Client: My target is a macro domain-containing protein from Pseudomonadota: MSTPEIIFVFGSNVNGFHAGGAARYALDHYGAIWGAGYGLQGNAYAIPTMDHEMQTLSVDAIADHVAEFISFARERQQMSFLVTAIGCGIAGHDPADIGPLFAGVPENVFLSGKLTAALR

My starting binder is this nanobody: QVKLQESGGGLVQPGESLTLSCAVSVRNFSELSLGWYRQAPGKQREMVASILDDGSTHYLDSVKGRFTVSRDNTKNTVKLQMNSLKPEDTAIYYCNAVDYRRGRLTLYWGQGTQVTVSS

What is the site like?

Consultant: Two aromatic loop residues of the target, Phe17 and Trp34, meet much of the binder. CDR2 lies against Trp34 and reaches the target helix bearing Arg24, Leu27 and Asp28, while CDR3 covers target Phe17, Ala19, Gly20 and Met54. Numbering runs sequentially along each chain, without an antibody scheme. All structures and binding effects here are predicted, not measured. Each design is compared with the best so far, called the template.

Client: What does p.Gly103Met do in the binder's CDR3?

Consultant: The design is expected to be about as strong a binder as the template. Glycine only grazes target Ile90, and the much longer methionine does no more. Binder Tyr100 picks up a contact with Ile90, to no evident benefit, so the template stays.

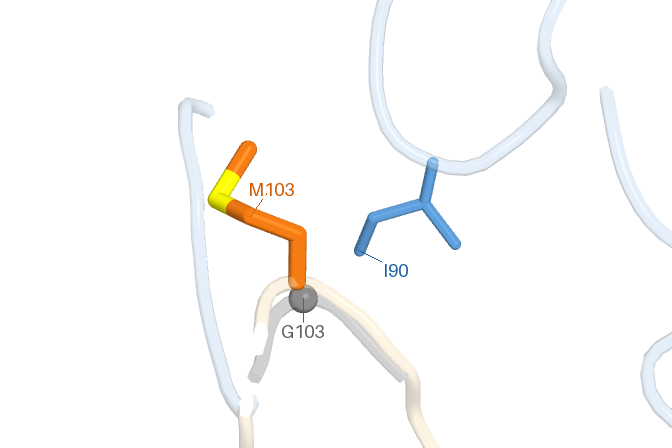
The p.Gly103Met substitution near target Ile90, with the old side chain gray, the new one orange and the target blue. These views use one predicted model apiece and draw its polar contacts as dashes; a bond that most other predictions lack is treated as absent in the text.

Client: How about p.Tyr100Ala with p.Leu105Tyr, in the same loop?

Consultant: That pair is expected to give a weaker binder. Tyr105 keeps leucine's contacts with target Ala19 and Met54, adds Met50 and Ile90, and hydrogen-bonds to the backbone of Phe17 and Gly20. However, Ala100 retains only Ala19 of tyrosine's two partners, losing Gly20, and binder Val98 leaves target Trp34. The lost packing may outweigh the gains, though neither substitution is isolated.

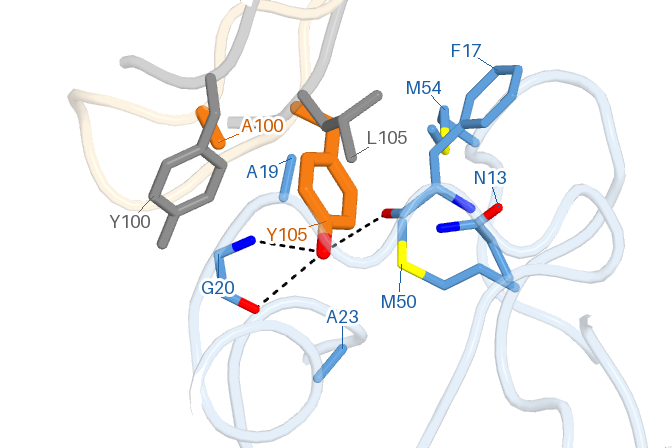
The p.Tyr100Ala and p.Leu105Tyr substitutions among target residues including Phe17, Ala19, Gly20 and Met54.

Client: And p.Ser50Gly in CDR2 with p.Val98Pro in CDR3?

Consultant: Expect a much weaker binder. In the template, Ser50 hydrogen-bonds to target Trp34, and Val98 touches both Phe17 and Trp34. The variant cannot be placed reliably on the target. Glycine loosens a backbone and proline constrains it, so either could disturb this surface.

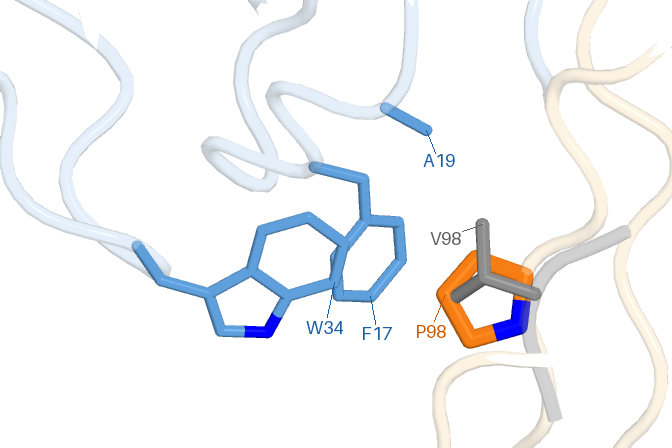
The p.Val98Pro substitution overlaid on the template's pose, with target Phe17, Ala19 and Trp34.

Client: What about p.Ser50Thr alone?

Consultant: This is also expected to be a far weaker binder, with no dependable bound arrangement. Threonine still has a hydroxyl to offer target Trp34, so its added methyl group, which branches close to the backbone, may be what fits poorly.

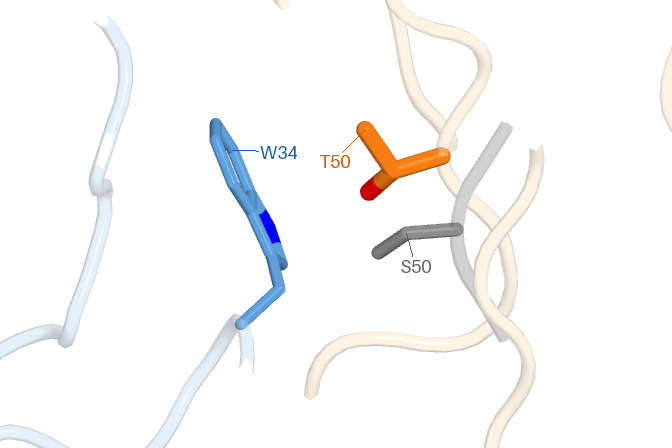
The p.Ser50Thr substitution beside target Trp34.

Client: And p.Val98Leu by itself?

Consultant: A much weaker binder is expected, and its contacts are too uncertain to describe. Leucine is hydrophobic like valine but reaches farther and branches differently. I infer that the space by target Phe17 and Trp34 is selective for shape.

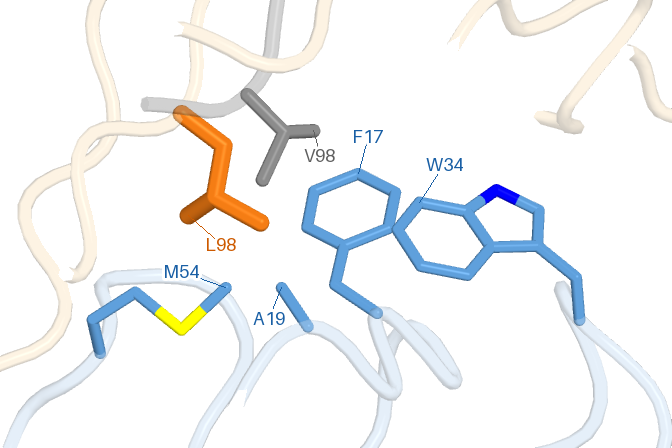
The p.Val98Leu substitution with target Phe17, Ala19, Trp34 and Met54.

Client: What happens with p.Asn96Val, near the start of CDR3?

Consultant: It is expected to be neither a stronger nor a weaker binder. Asparagine just brushes target Phe17, and valine makes no lasting contact, so little seems to be at stake. Binder Tyr100 again gains target Ile90, and the starting sequence remains the template.

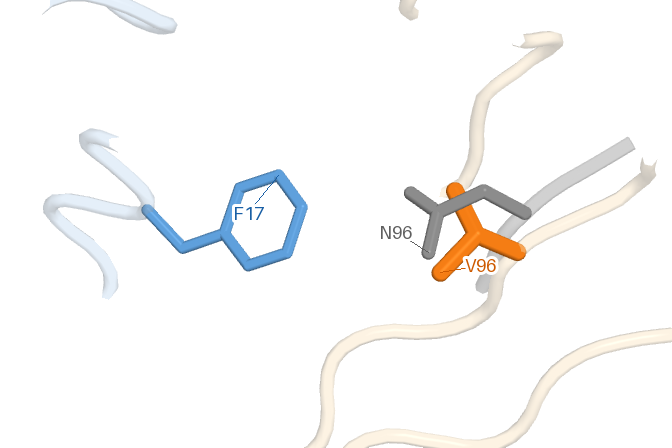
The p.Asn96Val substitution near target Phe17.

Client: Suppose CDR3 takes p.Gly103Phe and p.Leu105Val together.

Consultant: Then the design is expected to be a far weaker binder. No trustworthy pose emerges. Shortening Leu105 could cost its packing against target Ala19 and Met54, or a bulky ring in place of the glycine near target Ile90 could reshape the loop. The two effects cannot be separated.

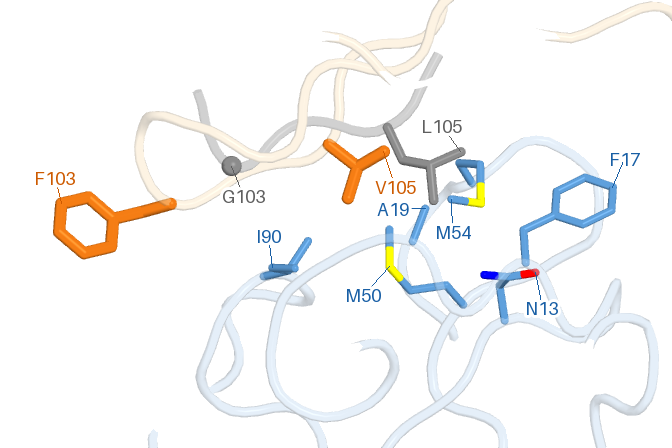
The p.Gly103Phe and p.Leu105Val substitutions with target residues including Phe17, Ala19, Met54 and Ile90.

Client: In CDR2, what comes of p.Leu52Val with p.Asp53His?

Consultant: The expectation is a much weaker binder, whose position on the target is unresolved. The template's Leu52 rests on target Trp34, and its Asp53 forms a salt bridge with target Arg24. Valine has less reach and histidine lacks the negative charge, so both interactions may suffer.

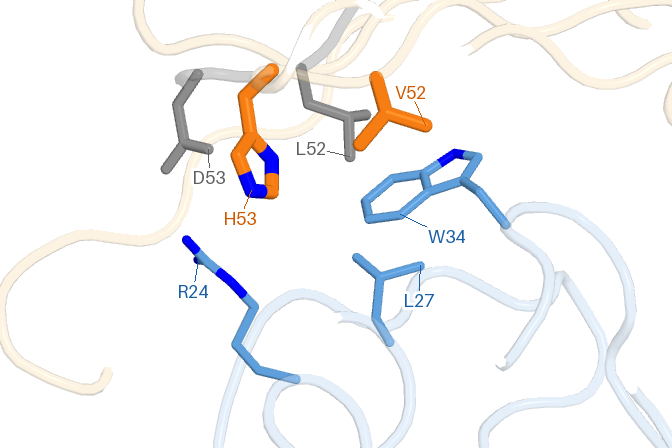
The p.Leu52Val and p.Asp53His substitutions with target Arg24, Leu27 and Trp34.

Client: How about p.Leu107Ile in CDR3?

Consultant: This design is expected to be a stronger binder, and it becomes the template. Isoleucine lies against target Phe17 and Met54 just as leucine does, so the contacts alone do not explain the gain. Moving the branch nearer the backbone may suit this hydrophobic patch or steady the loop. Ile107 is carried forward.

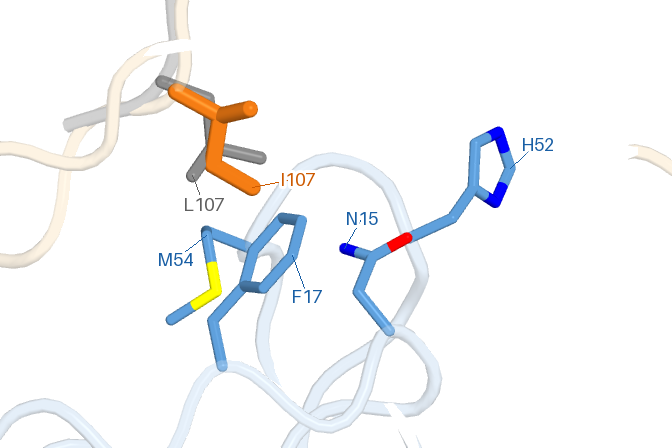
The p.Leu107Ile substitution with target Asn15, Phe17, His52 and Met54.

Client: On that template, what does p.Ser56Arg do in CDR2?

Consultant: It is expected to be a binder of similar strength, and is not adopted. Serine has no steady partner, whereas arginine leans on target Leu27 and forms a salt bridge with Asp28, though close to the positive Arg24. Binder Asp53 and Asp54 both lose their bridges to Arg24, which may cancel the gain. Meanwhile, binder Met47 meets target Gly35, and binder Ser50 trades its original hydrogen bond to Trp34 for packing and a bond to that residue's backbone.

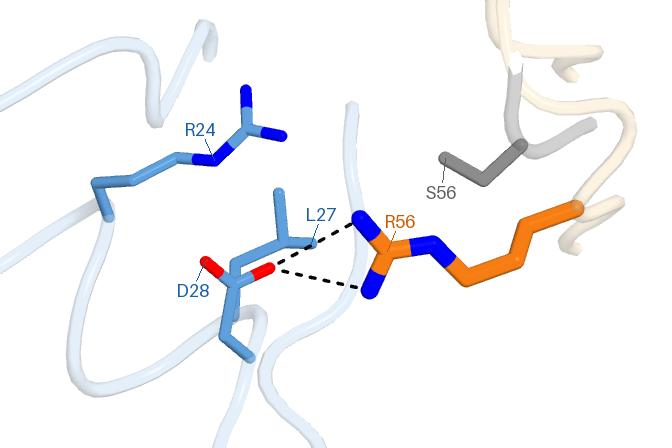
The p.Ser56Arg substitution with target Arg24, Leu27 and Asp28.

Client: And p.Ser33Phe in CDR1?

Consultant: That is expected to be a weaker binder. Phenylalanine touches target Trp34 as serine does, but the binder shifts, perhaps to accommodate the ring. Its framework residues Tyr37 and Met47 gain contacts with target Asn15 and Gly35, respectively, while Ser50's hydrogen bond and both salt bridges to target Arg24 disappear.

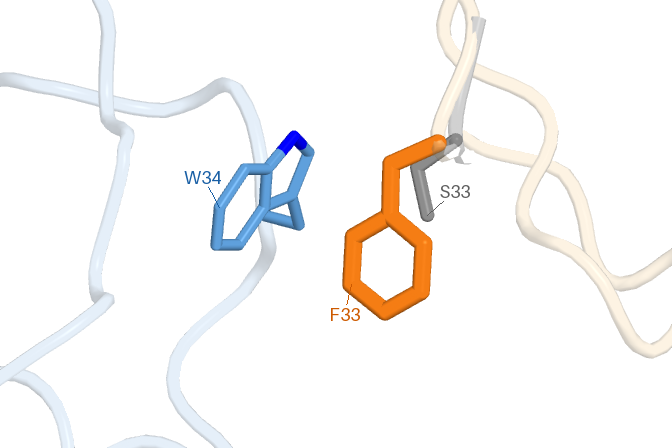
The p.Ser33Phe substitution beside target Trp34, with the old binder overlaid on the new pose.

Client: What if p.Ser33Phe comes with p.His58Tyr in CDR2?

Consultant: Together they are expected to make a much weaker binder. Both original residues touch only target Trp34; Phe33 now adds target Ala19 and Arg24, and Tyr58 adds target Leu27 and Ile33. These broader contacts do not account for the decline.

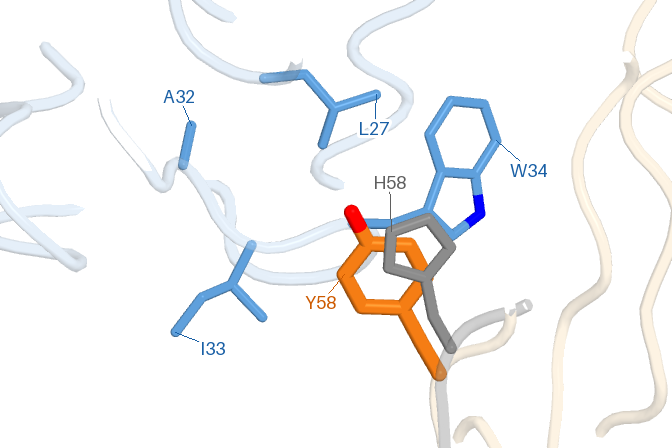
The p.His58Tyr substitution with target Leu27, Ala32, Ile33 and Trp34.

Client: Back in CDR3, how does p.Gly103Ser fare?

Consultant: A weaker binder is expected. Serine, like glycine, hardly reaches target Ile90, so the contacts offer no reason. Nor does size alone, since the larger methionine is tolerated here.

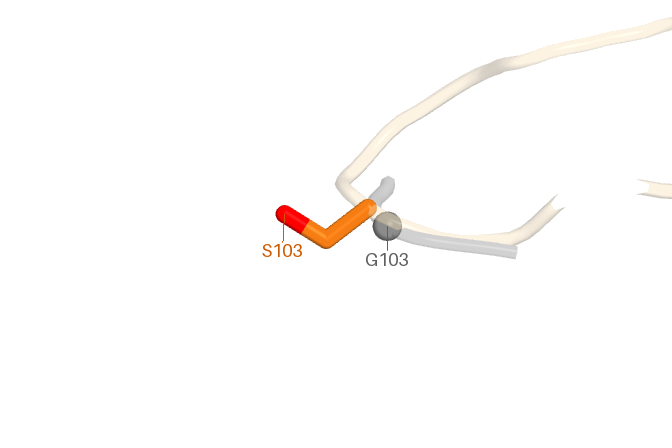
The p.Gly103Ser substitution, with no target residue near enough to draw.

Client: What about p.Asp54Tyr in CDR2 with p.Tyr100His in CDR3?

Consultant: This design is expected to be a far weaker binder, and it has no credible pose. Replacing Asp54 removes a like charge near target Asp28, but also a partner for target Arg24. Histidine offers a smaller ring than tyrosine to target Ala19 and Gly20. Either substitution could be responsible.

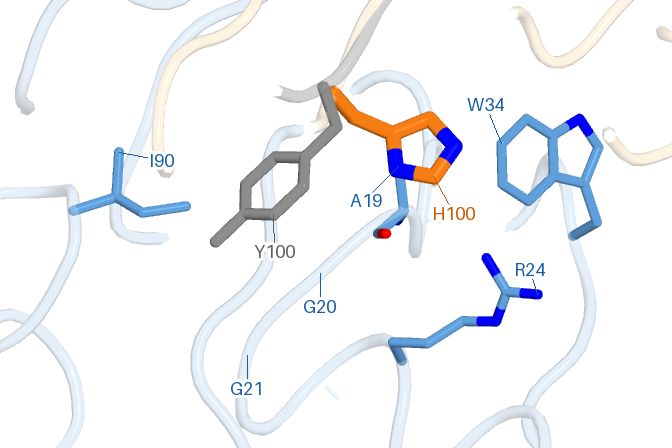
The p.Tyr100His substitution overlaid on the template's pose, with target residues including Ala19, Gly20 and Ile90.

Client: And p.Val98Glu in CDR3?

Consultant: Again, expect a much weaker binder, with its placement uncertain. Glutamate would put a longer, charged side chain where valine meets the rings of target Phe17 and Trp34. Taken with the leucine and proline designs, this suggests a need for valine's compact, branched, nonpolar shape.

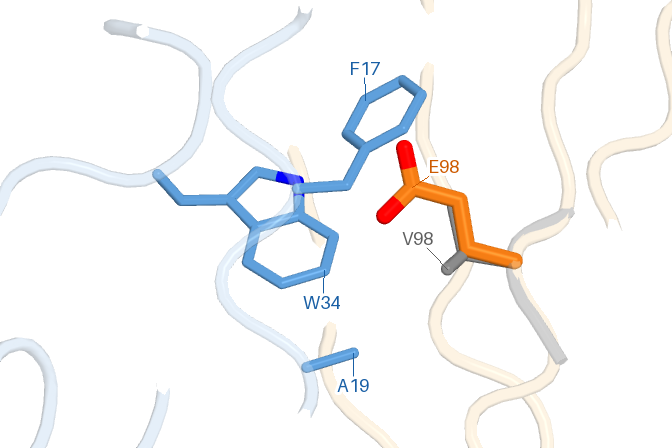
The p.Val98Glu substitution overlaid on the template's pose, with target Phe17, Ala19 and Trp34.

Client: How do p.Ser50Asn and p.Leu52Val do together in CDR2?

Consultant: They are expected to yield a far weaker binder, with no reliable contacts to inspect. Both original residues meet target Trp34, and enlarging one while shortening the other may spoil the fit around its ring. Neither substitution appears alone, so their shares are unknown.

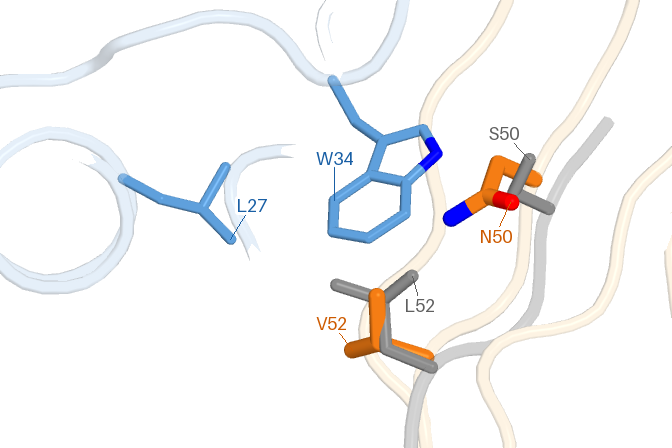
The p.Ser50Asn and p.Leu52Val substitutions with target Leu27 and Trp34.

Client: And p.Ser56Arg with p.His58Tyr, also in CDR2?

Consultant: The design is expected to be a stronger binder, and both substitutions enter the template. Tyr58 keeps histidine's contact with target Trp34 and extends to Ile33. Where serine has no partner, Arg56 lies along target Leu27, hydrogen-bonds to its backbone and pairs with Asp28, still near the like-charged Arg24. Binder Ser50 loses its hydrogen bond, but the salt bridges from Asp53 and Asp54 survive. Since Arg56 alone changes little, Tyr58 appears to help in its company; whether it would help alone is unknown.

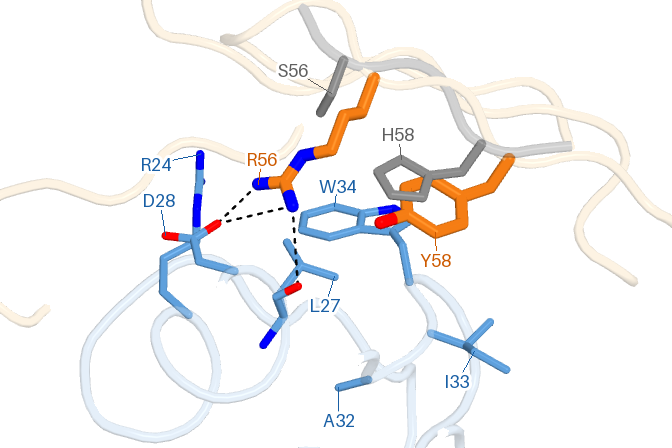
The p.Ser56Arg and p.His58Tyr substitutions with target residues including Arg24, Leu27, Asp28, Ile33 and Trp34.

Client: Which design comes out best overall?

Consultant: The one carrying p.Ser56Arg, p.His58Tyr and p.Leu107Ile. It is expected to be a much stronger binder than the starting nanobody, and its interface is predicted with confidence. Its sequence is: QVKLQESGGGLVQPGESLTLSCAVSVRNFSELSLGWYRQAPGKQREMVASILDDGRTYYLDSVKGRFTVSRDNTKNTVKLQMNSLKPEDTAIYYCNAVDYRRGRLTIYWGQGTQVTVSS

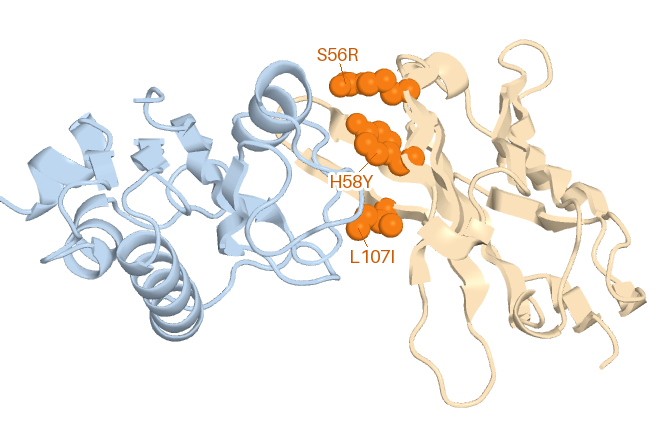
The whole final complex, with the target pale blue, the binder pale orange and the side chains that differ from the start as orange spheres.

Client: So what does this target want from a binder?

Consultant: The predictions favor closely fitted packing around target Phe17 and Trp34, with binder Val98 spanning both. Binder Tyr37, Leu105 and Ile107 give Phe17 a hydrophobic surface, the latter two also covering target Met54, while the ring of binder Tyr100 lies over target Ala19 and Gly20. Around Trp34, the favored binder has small serines at 33 and 50, hydrophobic Met47 and Leu52, and aromatic Tyr58. Ser50 may matter more for its fit than its hydrogen bond, which the best design lacks.

At the target helix, the predictions favor complementary charges: binder Asp53 and Asp54 for Arg24, and binder Arg56, accompanied by Tyr58, for Asp28. They disfavor longer or charged residues at binder position 98, threonine at 50, phenylalanine at 33 and serine at 103. Substitutions at 52, 53, 54, 100 and 105 also fare poorly, though they appear only in pairs. Extra contacts are a poor guide by themselves, especially when they displace existing packing or the salt bridges to target Arg24.